# Exploring a nanobody interface with an ArsR family regulator

The surface covered by this nanobody included the target's N-terminal strand, a helix bearing both charged and nonpolar side chains, and a stretch near the C terminus. The target was an ArsR family transcriptional regulator from Subtercola vilae.

Target sequence: MTIPASEVIRAISASAESVSEIVRRTCLRSDEVSETLDELERVGCVSELSVNGDTLYRANRHQISTVTLFGGFPGTT

Starting nanobody: QVQLQESGGGLEQPGGSLRLSCATSGVVSIFLSSGWYRQAPGKQRELVATFVSDGRTTYADFVEGRFTISRDNAKNTVYLQMNGLRPEDTAVYYCHALLDDRSRGGYVLYWGQGTQVTVSS

Predicted structure:
């Protein structure tokens, strides 16, 4: 099974969005979106925000570019 | 085509040990993170452990120091060493990996098919 994590990043590229909005934009299942966001957050490609009790996710464009340029996370020693 | 293949599951006694392996095949992908989830019958899938390419690891609270995740970069293989096994560890264990897959033009989250771990009471 494969999930296009880049599509999740694109869904939040212009603004921070909730899981439900990301589900709508990507047509992935809610559990798939949540698991993907967790992994993207671990590598620093997205950040969680709390806004009025709502959880939103934003893309970290600097970190995404850094990972791509170096072929992985730059802190791998 | 990238594929994840789990192995090492099986039947064990309480207090015993198992070592799960997750081999990644496919030559054009760059490793970003990987880890293990598990799912017991009638329960939601839950995170067990993660390994990030920068060397960071995380573990769920229920692991309580009993499991260790590691990676052999030369073999593109992630391991979960499971010690002190308990009946409540019985589940299907799934590996996952976040890769920069050049053949797909970006980041892809891959999941294995799962390996059964059974700890008899």
């Amino acid at each position: 099974m494969t999930i296009p994590a880049s599509e999740v990043i694109r869904a939040i590229s212009a603004s921070a969005e909730s899981v439900s909005e990301i589900v709508r934009r990507t047509c992935l299942r809610s559990d798939e979106v949540s698991e993907t966001l967790d992994e993207l957050e671990r590598v620093g490609c997205v950040s969680e925000l709390s806004v009025n009790g709502d959880t939103l996710y934003r893309a970290n464009r600097h970190q995404i570019s850094t990972v791509t340029l170096f072929g992985g996370f730059p802190g791998t020693t | 085509q990238v594929q994840l293949q789990e192995s090492g599951g099986g039947l064990e006694q309480p207090g015993g040990s198992l070592r799960l392996s997750c081999a990644t095949s496919g030559v054009v992908s760059i490793f970003l993170s990987s880890g293990w989830y598990r799912q017991a019958p009638g329960k939601q899938r839950e995170l067990v452990a993660t390994f990030v390419s920068d060397g960071r690891t995380t573990y769920a609270d229920f692991v309580e120091g009993r499991f260790t995740i590691s990676r052999d970069n030369a073999k593109n293989t992630v391991y979960l060493q499971m010690n002190g096994l308990r009946p409540e560890d019985t589940a299907v264990y799934y590996c996952h990996a976040l890769l920069d897959d050049r053949s797909r033009g970006g980041y892809v989250l891959y999941w294995g098919q799962g390996t059964q771990v059974t700890v008899s009471s």

All structures and binding effects described here were computed predictions, and experiments might show something different. Residues are numbered sequentially along each chain, without an antibody numbering scheme. Each design added one nanobody mutation to the best design so far and was compared with it.

## CDR3 along the target's N terminus and helix

Changing Tyr107 to Leu in CDR3 was predicted to strengthen binding. Leucine kept the backbone hydrogen bonds to the target's Ala5 and Ser6 and added another to Ser6, but gave up tyrosine's packing against target Ile9, Cys45 and Val67. This trade did not clearly explain the gain. The mutation was carried forward.

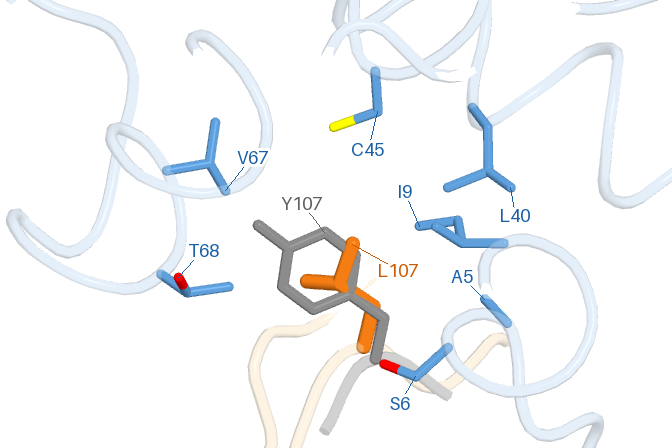
Tyr107 to Leu, with the old side chain in gray, the new one in orange, and target residues including Ala5, Ser6, Ile9 and Val67 in blue. Dashes in these pictures mark polar contacts in a single prediction; a bond that most other predictions lack is treated as absent in the text.

Next door, Val108 to Asp was expected to reduce affinity. Both side chains rested against the target's Thr2, but nanobody Leu107 lost its added hydrogen bond to target Ser6. A carboxylate is costly to shield from water and may have suited this contact less than a branched hydrocarbon. Valine stayed.

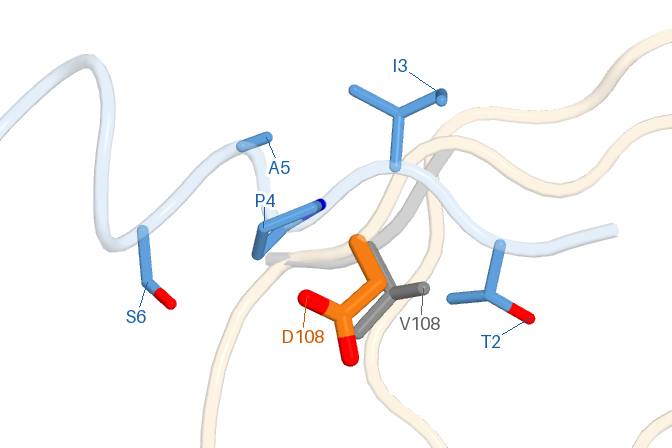
Val108 to Asp beside the target segment from Thr2 to Ser6.

Gly105 to Asn, also in CDR3, left predicted binding about the same. Glycine had only grazed the target's Ser6, and asparagine found no lasting partner, suggesting that this position contributed little. The mutation was not kept.

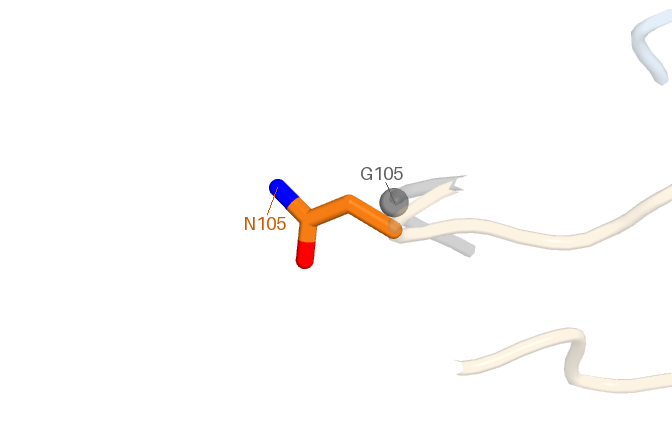
Gly105 to Asn, with no target residue close enough to be drawn.

His96 to Ala, at the base of CDR3, was predicted to weaken binding greatly. Histidine had lain against Glu39 on the target helix. The alanine design gave no reliable model of the complex, so the loss of that contact was only a possible cause. Histidine was retained.

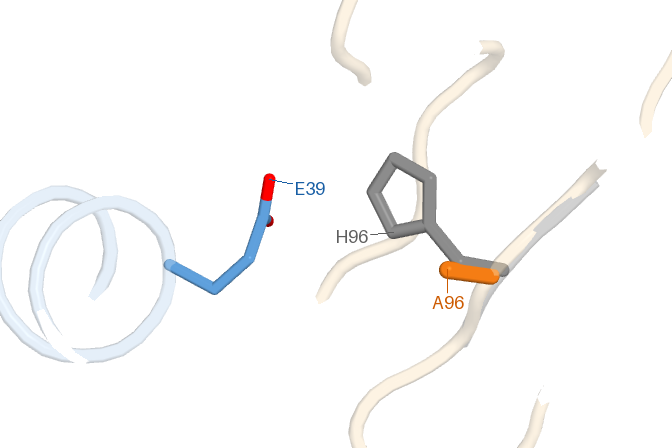
His96 to Ala near target Glu39, with the variant laid onto the earlier design's pose.

A large reduction in affinity was expected from Tyr110 to Arg at the other end of CDR3. Tyrosine had rested on the target's Thr2, whereas the arginine design could not be placed on the target with confidence, leaving no new contacts to interpret. It was set aside.

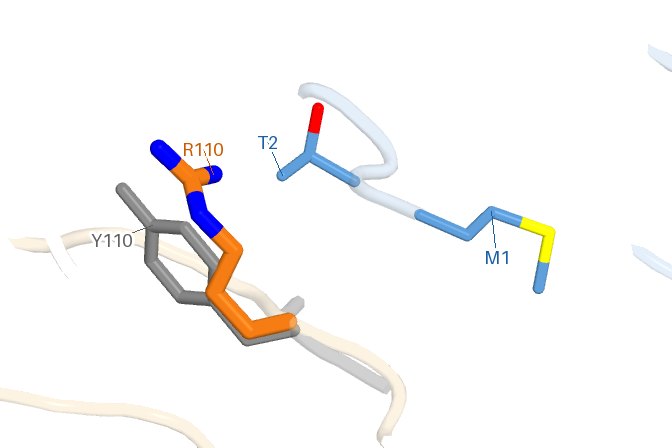
Tyr110 to Arg near target Met1 and Thr2, superimposed on the earlier design's pose.

## The CDR loops around the target's helices and strand

In CDR2, Ser53 to Tyr was expected to enhance affinity. Serine had touched the target's Phe73; tyrosine instead lay against target Val43 and Val67 and hydrogen-bonded to Gln63. Its ring probably suited the nonpolar valines while its polar tip suited the glutamine. This design, carrying Tyr53 and Leu107, became the best design so far.

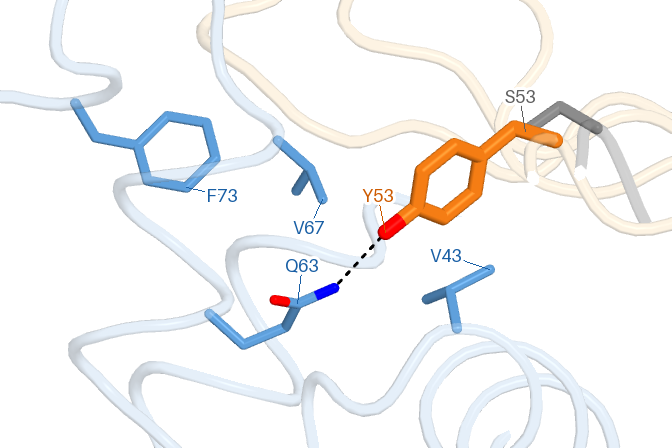
Ser53 to Tyr among target Val43, Gln63, Val67 and Phe73.

Back in CDR3, Leu107 to Thr was predicted to weaken binding sharply. The backbone hydrogen bonds to the target's Ala5 and Ser6 survived, but target Thr68 lost its contacts with both this side chain and nanobody Asp100. With leucine favored over tyrosine as well as the smaller, more polar threonine, the site seemed to prefer a medium-sized hydrophobic group. Leucine remained.

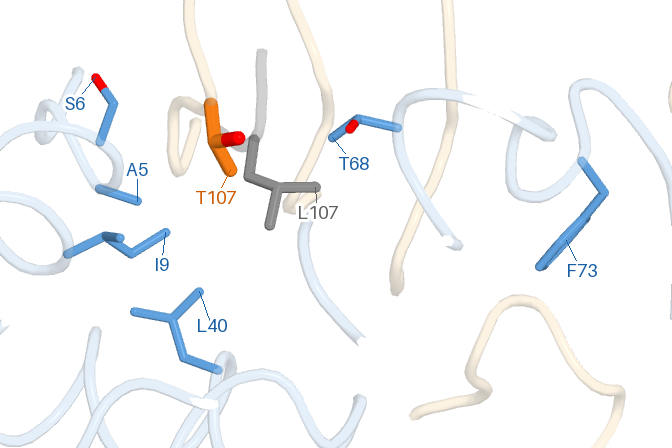
Leu107 to Thr with target residues including Ala5, Ser6 and Thr68.

Tyr110 to Arg, now tried alongside Tyr53, was expected to reduce affinity greatly. Arginine replaced the ring's packing against target Thr2 with a hydrogen bond. Among other rearrangements, nanobody His96 lost a hydrogen bond to target Glu39. A flexible, charged chain was apparently a poor substitute for the flat aromatic surface, and it was not adopted.

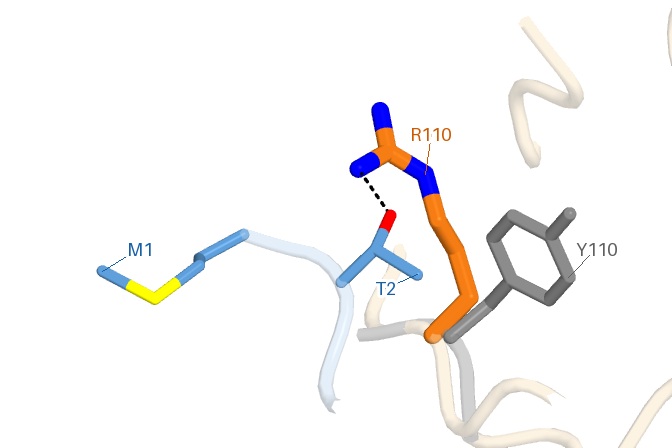
Tyr110 to Arg beside target Met1 and Thr2.

For Leu32 to Asp in CDR1, much weaker binding was predicted. Aspartate still touched the target's Val67, but this set a charge against a nonpolar side chain, probably at a cost in lost hydration. Farther away, nanobody Leu109 and Trp111 lost their packing against target Thr36 and Glu35, respectively. The mutation was dropped.

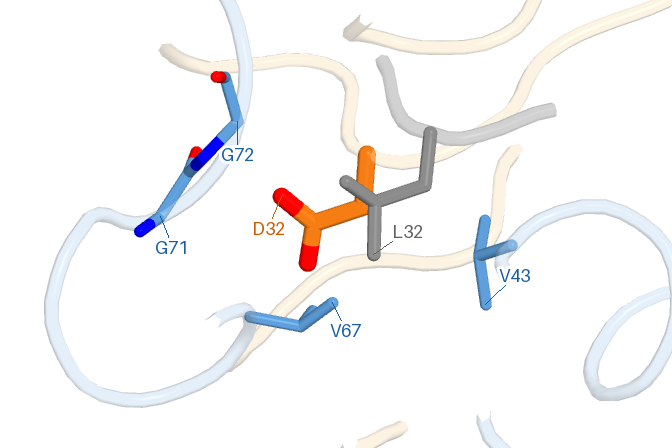
Leu32 to Asp near target Val43, Val67, Gly71 and Gly72.

His96 to Gly in CDR3 was predicted to weaken binding severely. Histidine had both leaned on and hydrogen-bonded to the target's Glu39; glycine made no stable contact, and the nanobody shifted on the target. Together with the alanine result, this suggested a need for a side chain able to reach the glutamate. Histidine stayed.

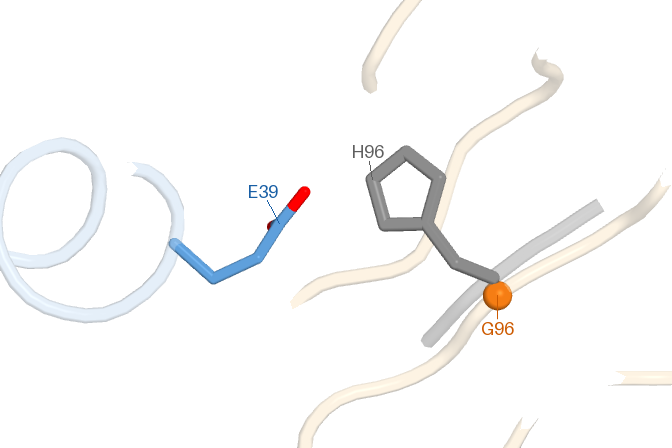
His96 to Gly opposite target Glu39.

## CDR3 and the target's C-terminal stretch

Asp100 to Asn was predicted to strengthen binding. Aspartate had simply rested against the target's Thr68. Asparagine kept that contact, hydrogen-bonded to the Thr68 backbone, touched target Gly72 and paired backbone to backbone with target Phe73. Nanobody Val2, Val27 and Ser29 also gathered around that phenylalanine. An amide can donate a hydrogen bond where a carboxylate cannot, which may have helped settle this stretch. Asn100 joined Tyr53 and Leu107 in the best design so far.

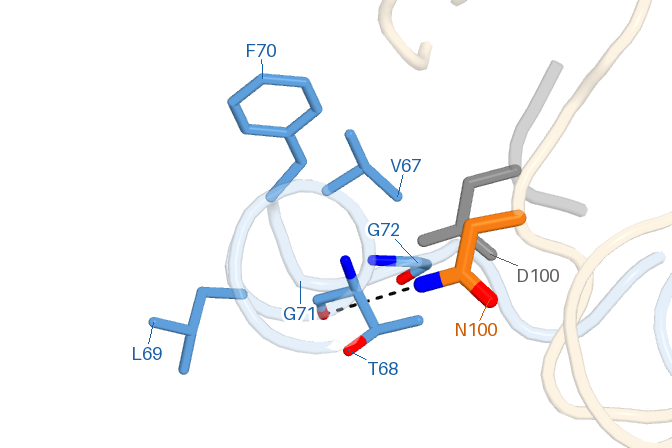
Asp100 to Asn beside the target segment from Val67 to Gly72.

With the neighboring mutation Leu99 to Thr, expected affinity was essentially unchanged. Leucine had pressed against the target's Phe73, which threonine only brushed, and nanobody Arg102 and Ser103 lost contacts with the same target loop. The contacts did not explain why these losses cost so little. Leucine was kept.

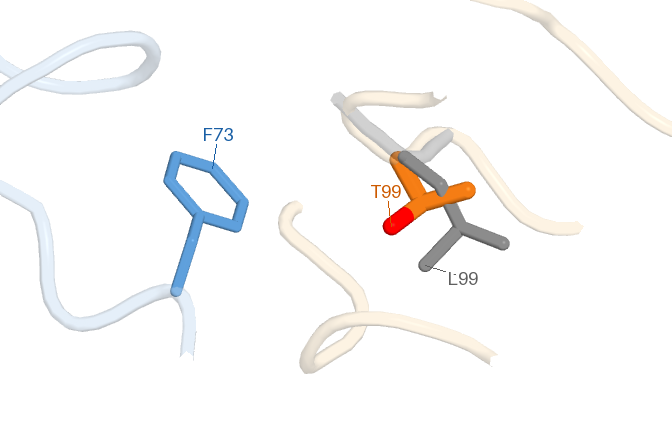
Leu99 to Thr next to target Phe73.

## Around the target's Arg42 and Phe73

Changing Val52 to Asn in CDR2 was expected to reduce affinity. Valine had nestled against Arg42 and Val43 on the target helix, whereas asparagine made a hydrogen bond to the Arg42 backbone. Nanobody Tyr53 also lost contact with target Val67. The polar bond apparently did not repay the lost packing, and the design was set aside.

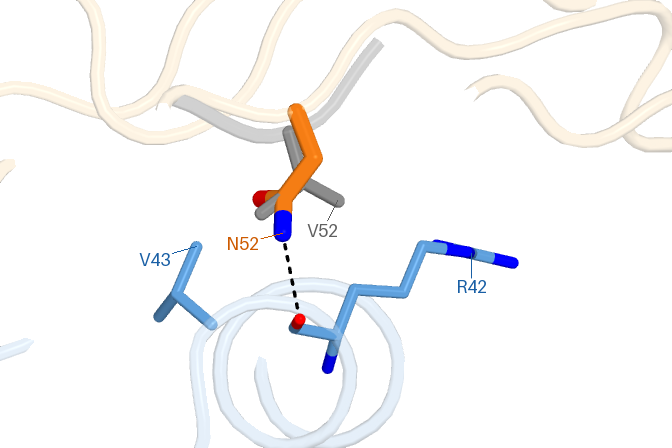
Val52 to Asn beside target Arg42 and Val43.

Ser33 to Lys in CDR1 was predicted to weaken binding greatly. Serine's hydrogen bond to the target's Glu39 gave way to a salt bridge, but the longer chain also pressed against target Val43 and Arg42, bringing like charges close together. Nanobody Tyr37 lost its own hydrogen bond to that glutamate. Repulsion and crowding probably outweighed the new ion pair, and serine remained.

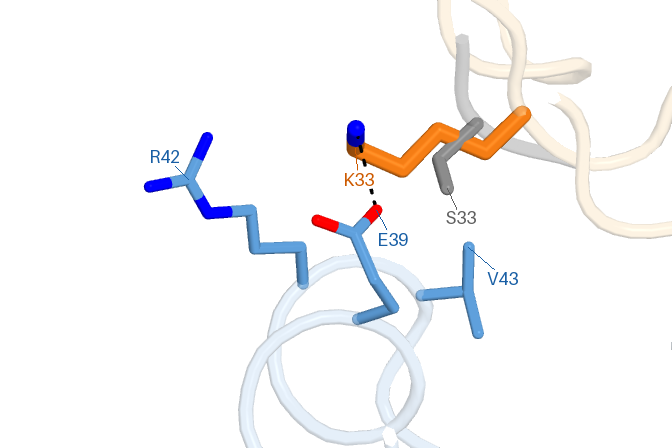
Ser33 to Lys among target Glu39, Arg42 and Val43.

In CDR3, Leu99 to Ile made no appreciable difference to predicted binding. Both isomers lay against the target's Phe73, although nanobody Val27 and Ser29 lost touch with that ring. As with threonine, the position appeared tolerant of a change in shape. The mutation was not carried forward.

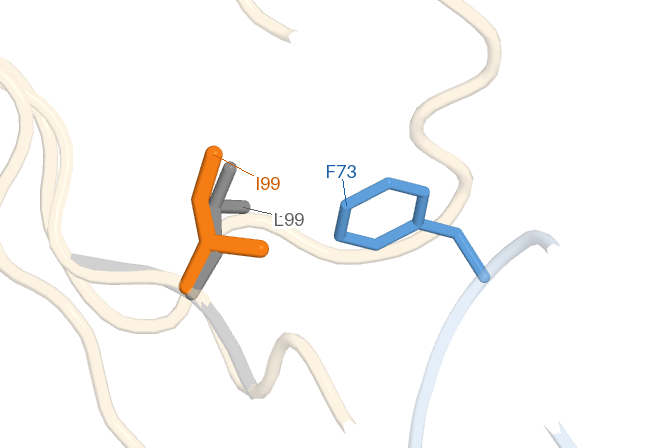
Leu99 to Ile next to target Phe73.

## The CDR3 strand and the target's N-terminal strand

Leu109 to Gln was expected to reduce affinity sharply. Leucine had paired its backbone with the target's Ile3 while its side chain lay against Thr36 and Glu39 on the target helix. No trustworthy arrangement of the complex emerged with glutamine, so a penalty for added polarity could only be inferred. Leucine was retained.

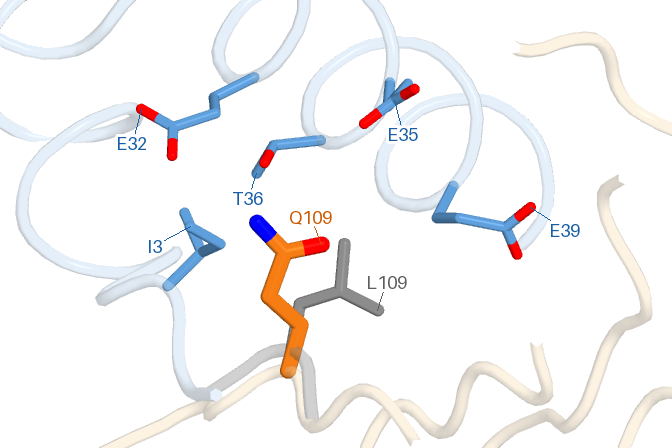
Leu109 to Gln laid onto the earlier design's pose, with target residues including Ile3, Thr36 and Glu39.

At the same position, Leu109 to Lys was predicted to weaken binding greatly. Lysine preserved the backbone bond to the target's Ile3 and formed a salt bridge with target Glu39, but lost the contact with Thr36. Nanobody Tyr37 also stopped hydrogen-bonding to the glutamate. Both polar replacements thus pointed to a preference for hydrophobic packing, despite the nearby acid. Lysine was not kept.

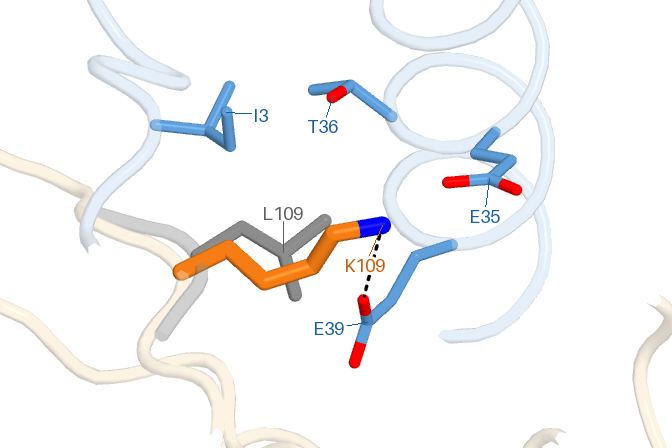
Leu109 to Lys among target Ile3, Glu35, Thr36 and Glu39.

Reduced affinity was expected for Val108 to Ala. Valine had sat against the target's Thr2, while alanine only skimmed that residue, Ile3 and Ala5. Nanobody Asn100 also lost its backbone pairing with target Phe73. Taken with the aspartate result, this suggested that both the bulk and the nonpolar character of valine mattered, and it stayed.

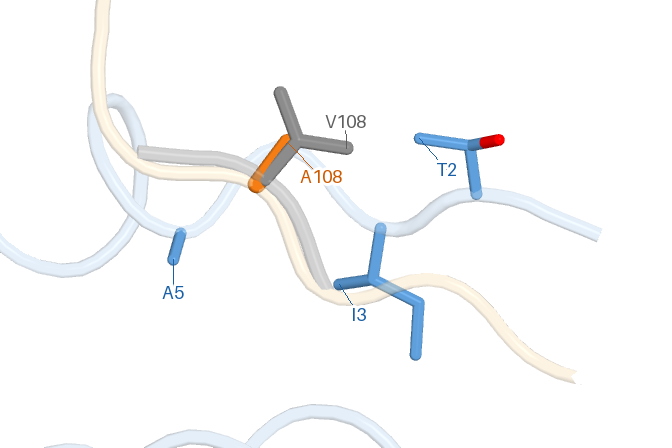
Val108 to Ala near target Thr2, Ile3 and Ala5.

Tyr110 to Lys was predicted to weaken binding severely. Lysine maintained contact with the target's Thr2 and added a hydrogen bond to it, but the nanobody shifted, and its Val2, Val27 and Ser29 parted from target Phe73. The aromatic ring may have supported the wider interface in a way that neither lysine nor arginine could. The mutation was discarded.

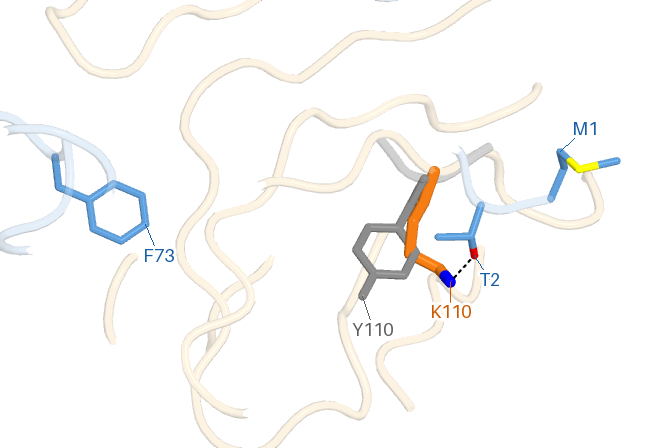
Tyr110 to Lys with target Met1, Thr2 and Phe73.

## The whole interface

The best design overall combined Ser53 to Tyr, Asp100 to Asn and Tyr107 to Leu, and was predicted to bind far more strongly than the starting nanobody. Its interface was modelled with confidence.

Final nanobody: QVQLQESGGGLEQPGGSLRLSCATSGVVSIFLSSGWYRQAPGKQRELVATFVYDGRTTYADFVEGRFTISRDNAKNTVYLQMNGLRPEDTAVYYCHALLNDRSRGGLVLYWGQGTQVTVSS

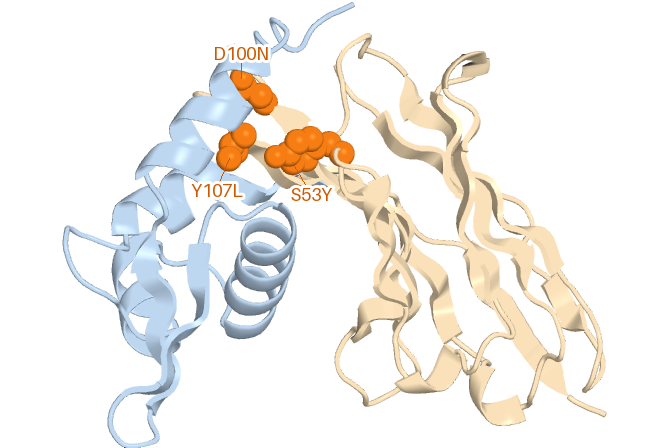
The whole final complex, with the target in pale blue, the nanobody in pale orange, and the side chains that differ from the start as orange spheres.

The predictions favored a binder whose backbone, at positions 107, 109 and 111, paired with the target's N-terminal segment. Side chains along this stretch mattered too: medium-sized hydrophobic residues fared best at 107, 108 and 109, and an aromatic ring at 110.

On the target helix, Glu39 was best served by hydrogen bonds from the binder's small Ser33, its His96 and its framework Tyr37, although Tyr37 was never varied. The nonpolar patch around target Val43 and Val67 suited the binder's Leu32, Val52 and Tyr53. The target's C-terminal stretch favored a neutral amide over an acid at binder position 100, while position 99 tolerated both replacements tried.

The predictions argued against shrinking binder positions 96, 107 or 108 from their final residues, placing acids at 32 or 108, putting polar groups at 52, 107 or 109, and introducing positive charge at 33 or 110. Even a salt bridge to target Glu39 came with much weaker predicted binding in both designs where a new lysine formed one, so a new interaction was best judged against the packing and hydrogen bonds it displaced.